The target is 2-phospho-L-lactate guanylyltransferase from Actinomycetes, and the binder is a nanobody.

Target sequence: MQGTVYTFETDSREGVVLLDDGSPVPFDAAAFDAGGMRFLRPGQRVRMTLDPAGGRVVLVTLHTLPDPLR

Starting binder: QVQLQESGGGLVQAGGSLRLSCTTSGRTSSIKSMSWFRQAPGEEREFVGAIYVRFGVPYYADSVKGRFTISRDNAKNTFYLQMNSLKTEDTAVYYCAAQLEWYTGFRAEDIDYWGQGTQVTVSS

Structure prediction before any mutation:
Amino acid sequence: MQGTVYTFETDSREGVVLLDDGSPVPFDAAAFDAGGMRFLRPGQRVRMTLDPAGGRVVLVTLHTLPDPLR
Amino acid sequence: QVQLQESGGGLVQAGGSLRLSCTTSGRTSSIKSMSWFRQAPGEEREFVGAIYVRFGVPYYADSVKGRFTISRDNAKNTFYLQMNSLKTEDTAVYYCAAQLEWYTGFRAEDIDYWGQGTQVTVSS
């Protein structure tokens, strides 16, 4: 799924992405770290991968980047 | 452990306003989101709205957008549901709820702690 970064806290490496319909989707440090970036800024376009149950984000990265190594 | 207690319910006429409070206690620093659900007799609990505590980002069900506002008072460990332009369809028991992890949604099965509920009755 894709969205736009709404906020990102550098200390905790957590944040919120807004989907195109305005729905907020939070992510934790593990999901951010899996994406291979140093930080995110509001307004950046990102893609997210959910766990198999669909309840949690497990990856967030820039929408043009390939999935990083597991 | 986290304890949640709702207050502020009551009887109000249609078109009126009411503010519910949810006071949190215990290990409140572990709370990631606070939400409000409601349940009318014979129905399942329905999501009303939520706030991601650290970020202050609110999210509302379509049925209440523009009428209800969630806010918090950091100094009092208290979250509020301001309900305006109330309709008879808003009659329900309202529950405060907390999640301790970042979930992508507000399904009742993903709620970690529930309050006891407070009755809101909207008369015509």

The site lies mostly on strands. It offers an acidic patch at Glu9 and Glu14, a nonpolar surface at Val16, Pro24 and Pro26, and a stretch around Gly55 and Arg56. Numbering is sequential along each chain and follows no antibody scheme. All structures and outcomes here are computed, and none has been checked by experiment.

The first variant is K32Y/E101W. Binder Lys32 in CDR1 forms a salt bridge with target Glu14, and Glu101 in CDR3 forms one with target Arg56. With these changes, the binder is predicted to bind far less tightly. It cannot be placed reliably on the target, so blaming the lost charge pairs is only a guess.

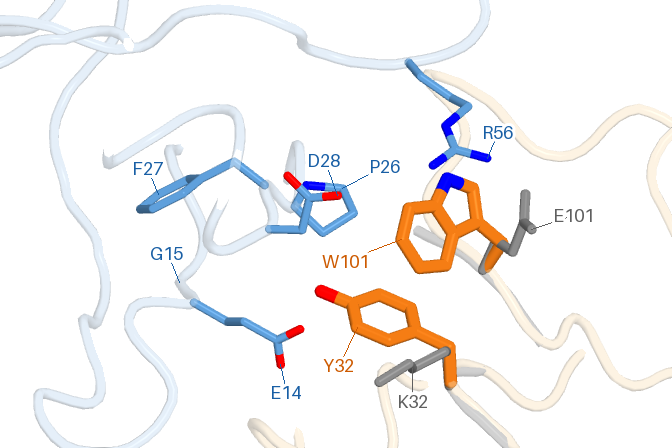
K32Y/E101W laid onto the earlier design's pose near target Glu14 and Arg56, with old side chains gray, new ones orange and target residues blue. Only one of the repeated predictions is pictured each time, with dashes for its possible hydrogen bonds; the text counts only contacts that most of the models share.

In V57T/Y103W, Val57 of CDR2 starts against target Tyr6 and Pro24, and Tyr103 of CDR3 against target Arg56. The pair greatly destabilizes the modelled complex. No dependable pose emerges to show whether the polar threonine or the bulkier tryptophan is responsible.

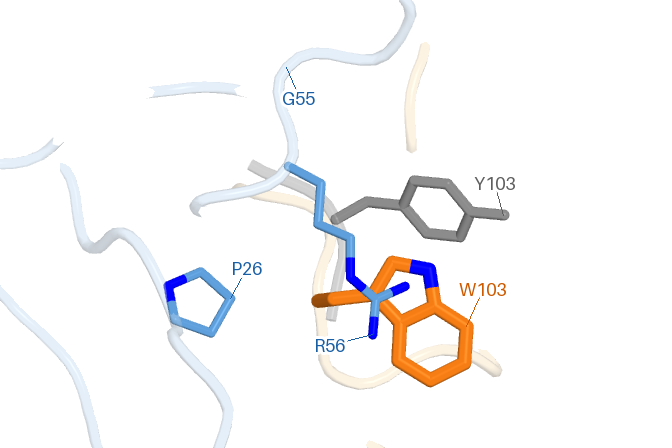
Y103W beside target Pro26, Gly55 and Arg56.

R54K changes a CDR2 arginine that pairs with target Glu9 and Glu14 and hydrogen-bonds to Ser12. Predicted binding moves upward, making this the best design so far. Lysine keeps these polar links and gives up packing against Glu9. Its smaller charged group may fit the acidic patch more easily, though the contacts do not explain the gain.

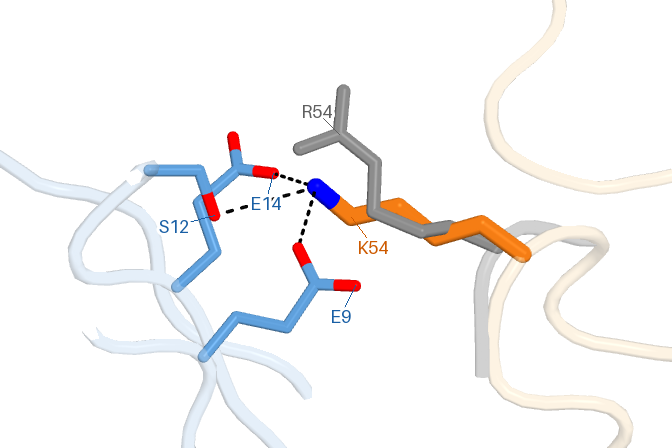
R54K among target Glu9, Ser12 and Glu14.

V57A/T104V shortens the valine over target Tyr6 and Pro24 and replaces CDR3 Thr104, which hydrogen-bonds to the target backbone at Gly54 and Gly55. The computed association deteriorates. Binder Ala57 makes no lasting contact, while Val104 reaches target Val25 and keeps its backbone bond but has no hydroxyl to offer. Either loss could matter.

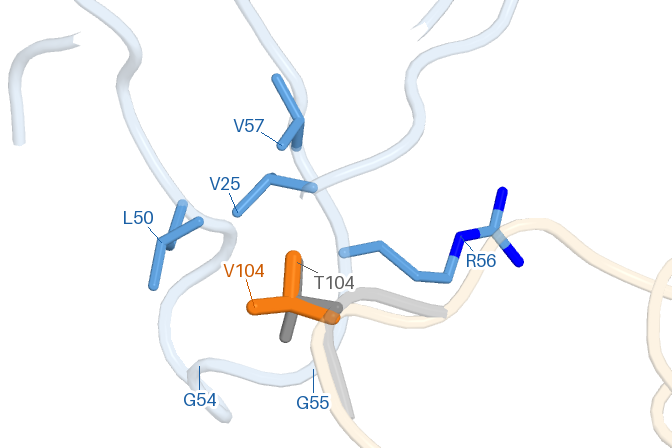
T104V near target Val25, Gly54, Gly55 and Arg56.

Y52L/E101R replaces a CDR2 tyrosine lying on target Pro24 and Pro26 and reverses the charge paired with target Arg56. The binder is expected to bind far more tightly, and both changes are carried forward. Binder Leu52 keeps the prolines and adds target Val16, suggesting that a branched aliphatic side chain suits this nonpolar surface. Binder Arg101 rests against Arg56 despite their like charges. Arginines can stack, but neither change can be credited alone.

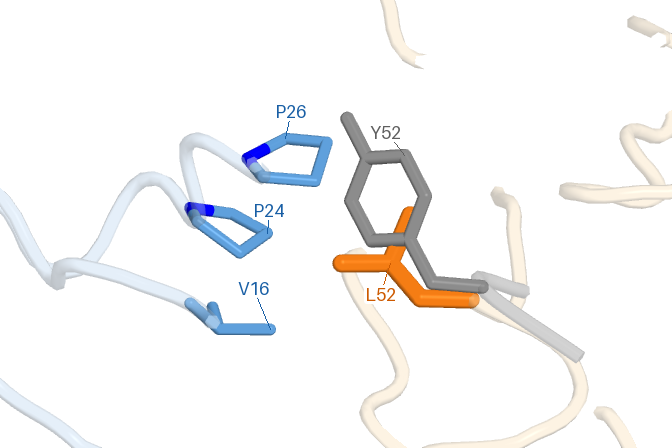
Y52L beside target Val16, Pro24 and Pro26.

W102Y alters a CDR3 tryptophan that hydrogen-bonds to target Glu14 and also covers Pro26, Phe27 and Asp28. The change leaves the predicted stability of the complex about the same, so tryptophan stays. Tyrosine preserves these contacts, probably because it too is an aromatic hydrogen-bond donor. Its backbone gains a bond to target Arg56, while binder Lys32 loses its salt bridge.

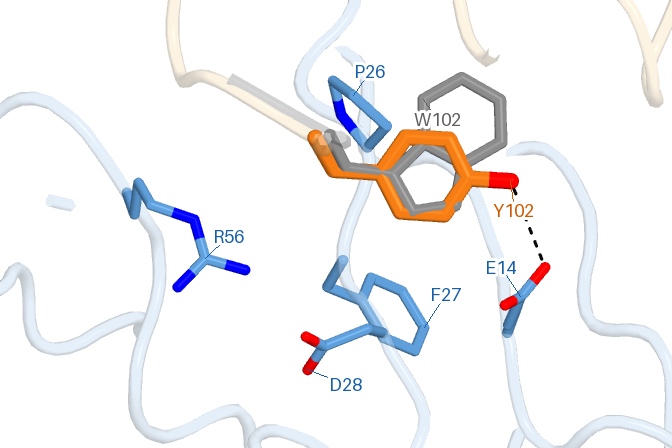
W102Y with target Glu14, Pro26, Phe27, Asp28 and Arg56.

In Y59H/T104A, Tyr59 of CDR2 initially lies on target Ser23 and Pro24, hydrogen-bonding to the serine, while binder Thr104 touches target Val25, Leu50, Gly55 and Arg56. Computed binding rises, and this becomes the best design so far. The histidine keeps the packing without the hydrogen bond, and the alanine keeps Leu50 and the backbone bond to Gly55. Smaller residues may let the loops settle, but no new contact accounts for the gain.

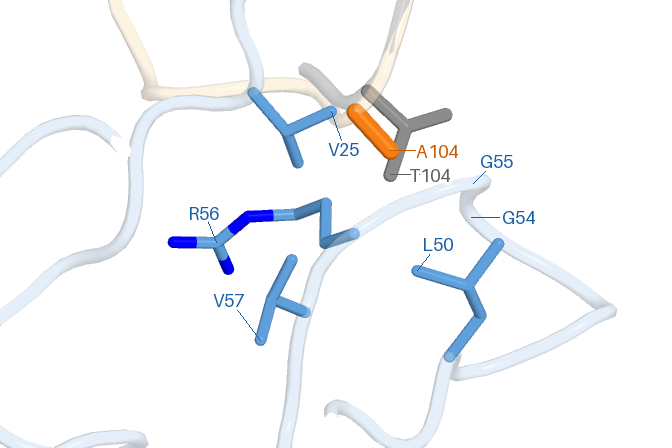
T104A near target Val25, Leu50, Gly55 and Arg56.

R101Q/A104L neutralizes the arginine beside target Arg56 and enlarges the alanine on target Leu50. The predicted association deteriorates sharply. Yet binder Gln101 hydrogen-bonds to Arg56, and Leu104 adds target Met1 and Val25. More contacts need not mean a better fit: leucine may crowd the site, or the arginine's packing may be missed.

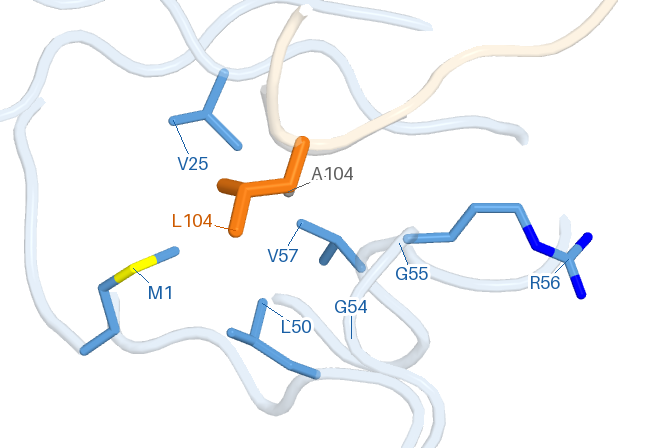
A104L among target Met1, Val25, Leu50 and Gly55.

H59Y/W102L changes the histidine on target Ser23 and Pro24 and the tryptophan bonded to target Glu14 and Arg56. The modelled binder binds less tightly. Tyrosine regains its bond to Ser23, but leucine keeps only the tryptophan's packing, and binder Lys32 loses its salt bridge. A looser hold on Glu14 is a plausible cause, although the reversion may contribute.

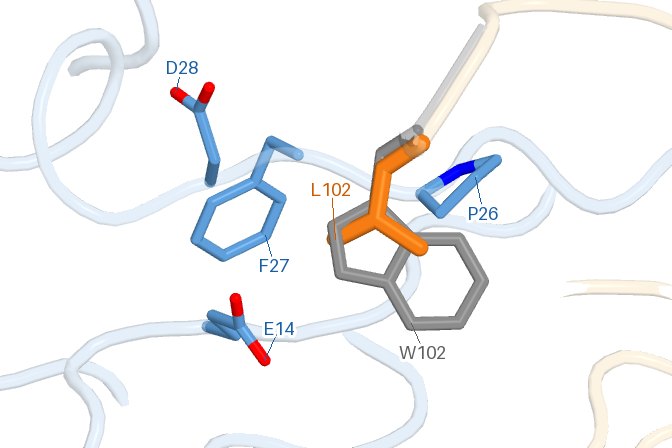
W102L beside target Glu14, Pro26, Phe27 and Asp28.

K32N/R101E replaces the lysine paired with target Glu14 and the arginine against target Arg56. The pair strongly destabilizes the predicted complex. Binder Glu101 recovers its salt bridge, but Asn32 only grazes target Pro26. Binder Lys54 and Phe55 also lose links to target Glu9, and binder Trp102 its bond to Glu14. Disruption at the acidic patch seems to outweigh any benefit of the restored charge pair.

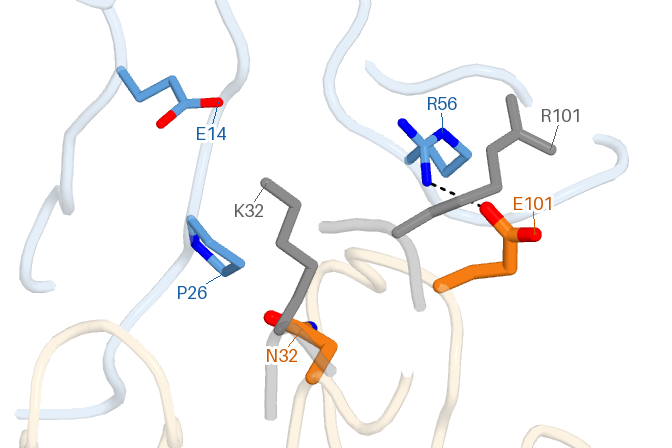
K32N/R101E with target Glu14, Pro26 and Arg56.

Y103F removes the hydroxyl from the ring resting on target Arg56. Predicted binding shows no real shift, and tyrosine is retained. Phenylalanine keeps that contact and adds target Gly55, suggesting that the ring matters more than its hydroxyl.

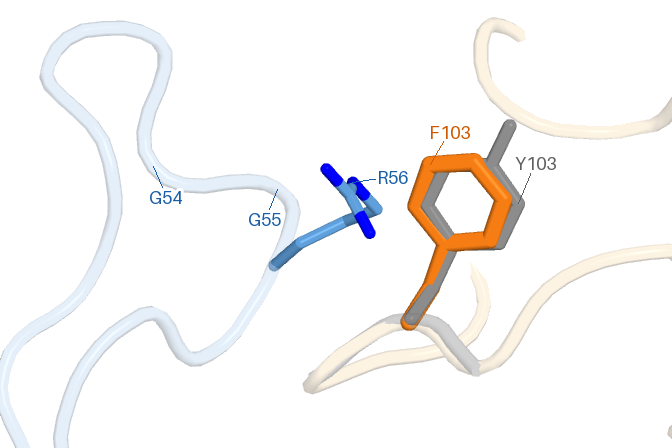
Y103F beside target Gly54, Gly55 and Arg56.

K54R/W102F changes the lysine linked to target Glu9, Ser12 and Glu14 and the tryptophan that also bonds to Glu14. The modelled association weakens. Arginine keeps the lysine's links, and phenylalanine still packs, but the tryptophan's hydrogen bonds and the salt bridge from binder Lys32 disappear. Both changes may cost something, since arginine has already fared worse here and a phenyl ring has no donor.

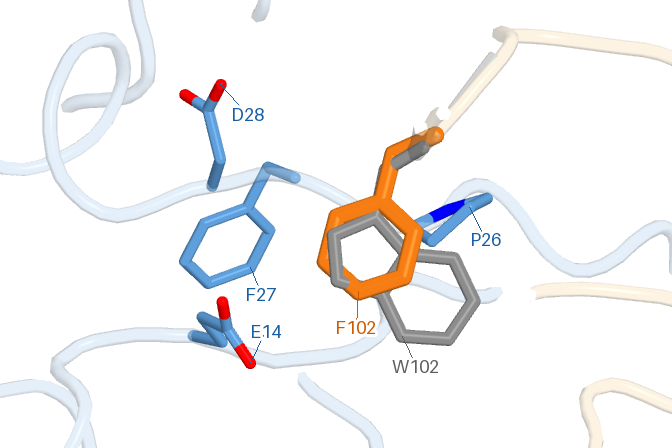
W102F near target Glu14, Pro26, Phe27 and Asp28.

In F55R/W102N, Phe55 of CDR2 starts across target Thr7, Glu9, Glu14, Gly15 and Val16, and the tryptophan across Glu14, Pro26 and Asp28. The binder is predicted to bind much less tightly. The arginine pairs with Glu9 but covers less surface, the asparagine touches only Pro26, and binder Lys32 and Lys54 each lose a salt bridge. An added charge apparently cannot replace broad aromatic packing.

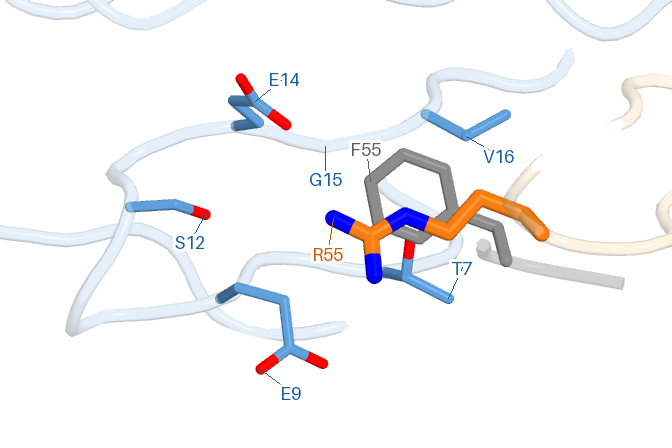
F55R among target Thr7, Glu9, Glu14, Gly15 and Val16.

K54N/D110L replaces the lysine bridging target Glu9 and Glu14 and a CDR3 aspartate with no regular target partner. Computed binding moves downward. Binder Asn54 loses steady contact, and Leu110 merely brushes target Gly55. The likelier cause is that asparagine lacks the reach and charge for the acidic patch.

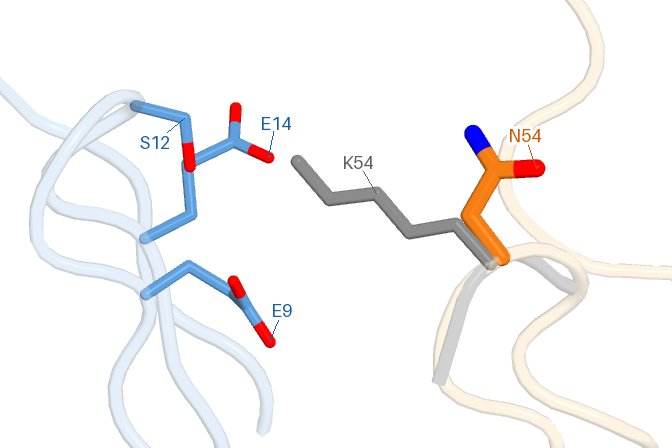
K54N with target Glu9, Ser12 and Glu14.

W102P/F106T changes the tryptophan over target Glu14, Pro26 and Asp28 and a CDR3 phenylalanine without a consistent contact. The association is expected to deteriorate greatly. No trustworthy pose is found, but proline removes the aromatic ring and restricts the backbone, which could distort CDR3.

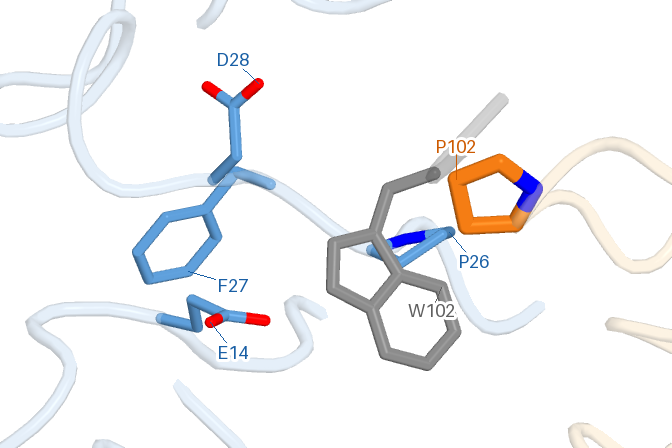
W102P near target Glu14, Pro26, Phe27 and Asp28.

W102R/Y103N replaces that same tryptophan and the neighboring tyrosine on target Arg56. The pair severely destabilizes the computed complex. Binder Arg102 pairs with target Glu14 but leaves Asp28, and binder Asn103 touches only target Gly55. Binder Arg101 and Lys32 also lose their partners, suggesting that the rings help position nearby residues.

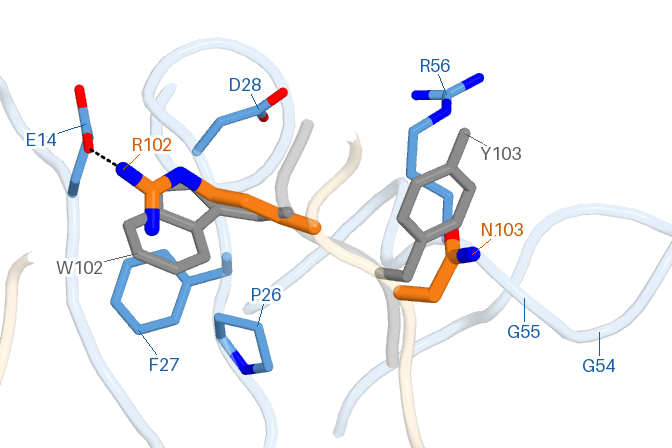
W102R/Y103N with target Glu14, Pro26, Asp28, Gly55 and Arg56.

P58W enlarges a CDR2 proline that only skims target Pro24. Predicted binding stays about level, and the change is not kept. The tryptophan finds no stable contact, probably because this position lies outside the main interface.

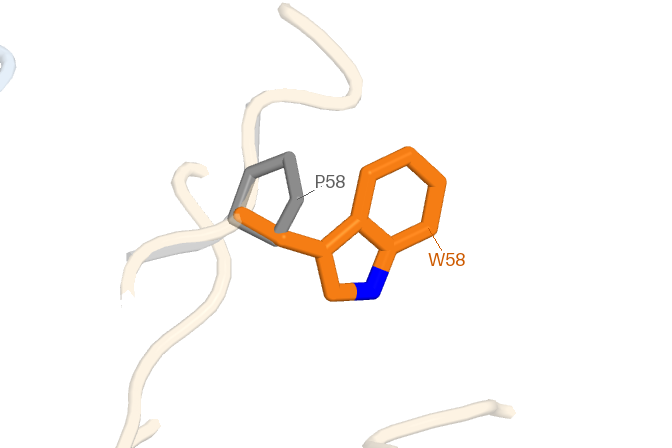
P58W, with no target residue close enough to be drawn.

The best design overall carries Y52L/R54K/Y59H/E101R/T104A. Its interface is modelled with confidence, and it is predicted to bind far better than the starting binder.

Final sequence: QVQLQESGGGLVQAGGSLRLSCTTSGRTSSIKSMSWFRQAPGEEREFVGAILVKFGVPHYADSVKGRFTISRDNAKNTFYLQMNSLKTEDTAVYYCAAQLRWYAGFRAEDIDYWGQGTQVTVSS

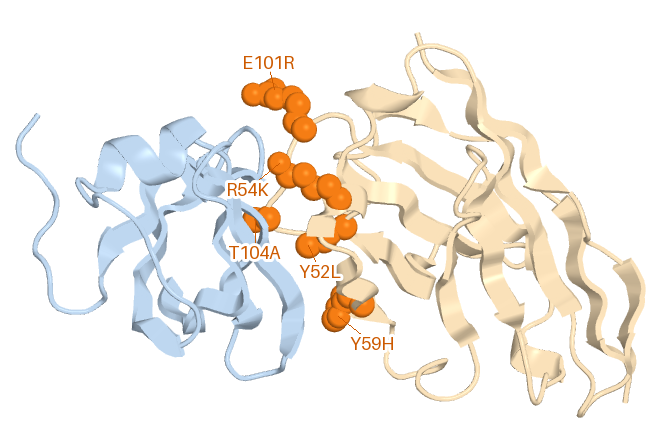
The final complex, with the target pale blue, the binder pale orange and side chains that differ from the start as orange spheres.

The predictions favor a binder that meets target Glu9 and Glu14 with positive charge, from Lys32 and especially from position 54, where lysine beats arginine. Nonpolar packing comes from binder Leu52, Phe55 and Val57, with His59 alongside. Position 102 does best with an aromatic hydrogen-bond donor, tryptophan or tyrosine, while position 103 accepts tyrosine or phenylalanine. Binder Arg101 and a small Ala104, bonded through its backbone to target Gly55, complete the favored interface, although these, like Leu52 and His59, are supported only by paired changes.

The predictions disfavor variants that strip the rings from binder positions 55, 102 and 103, neutralize the lysines, shrink or polarize position 57, or add bulk at 104. They also argue against pursuing a new salt bridge at the expense of existing packing.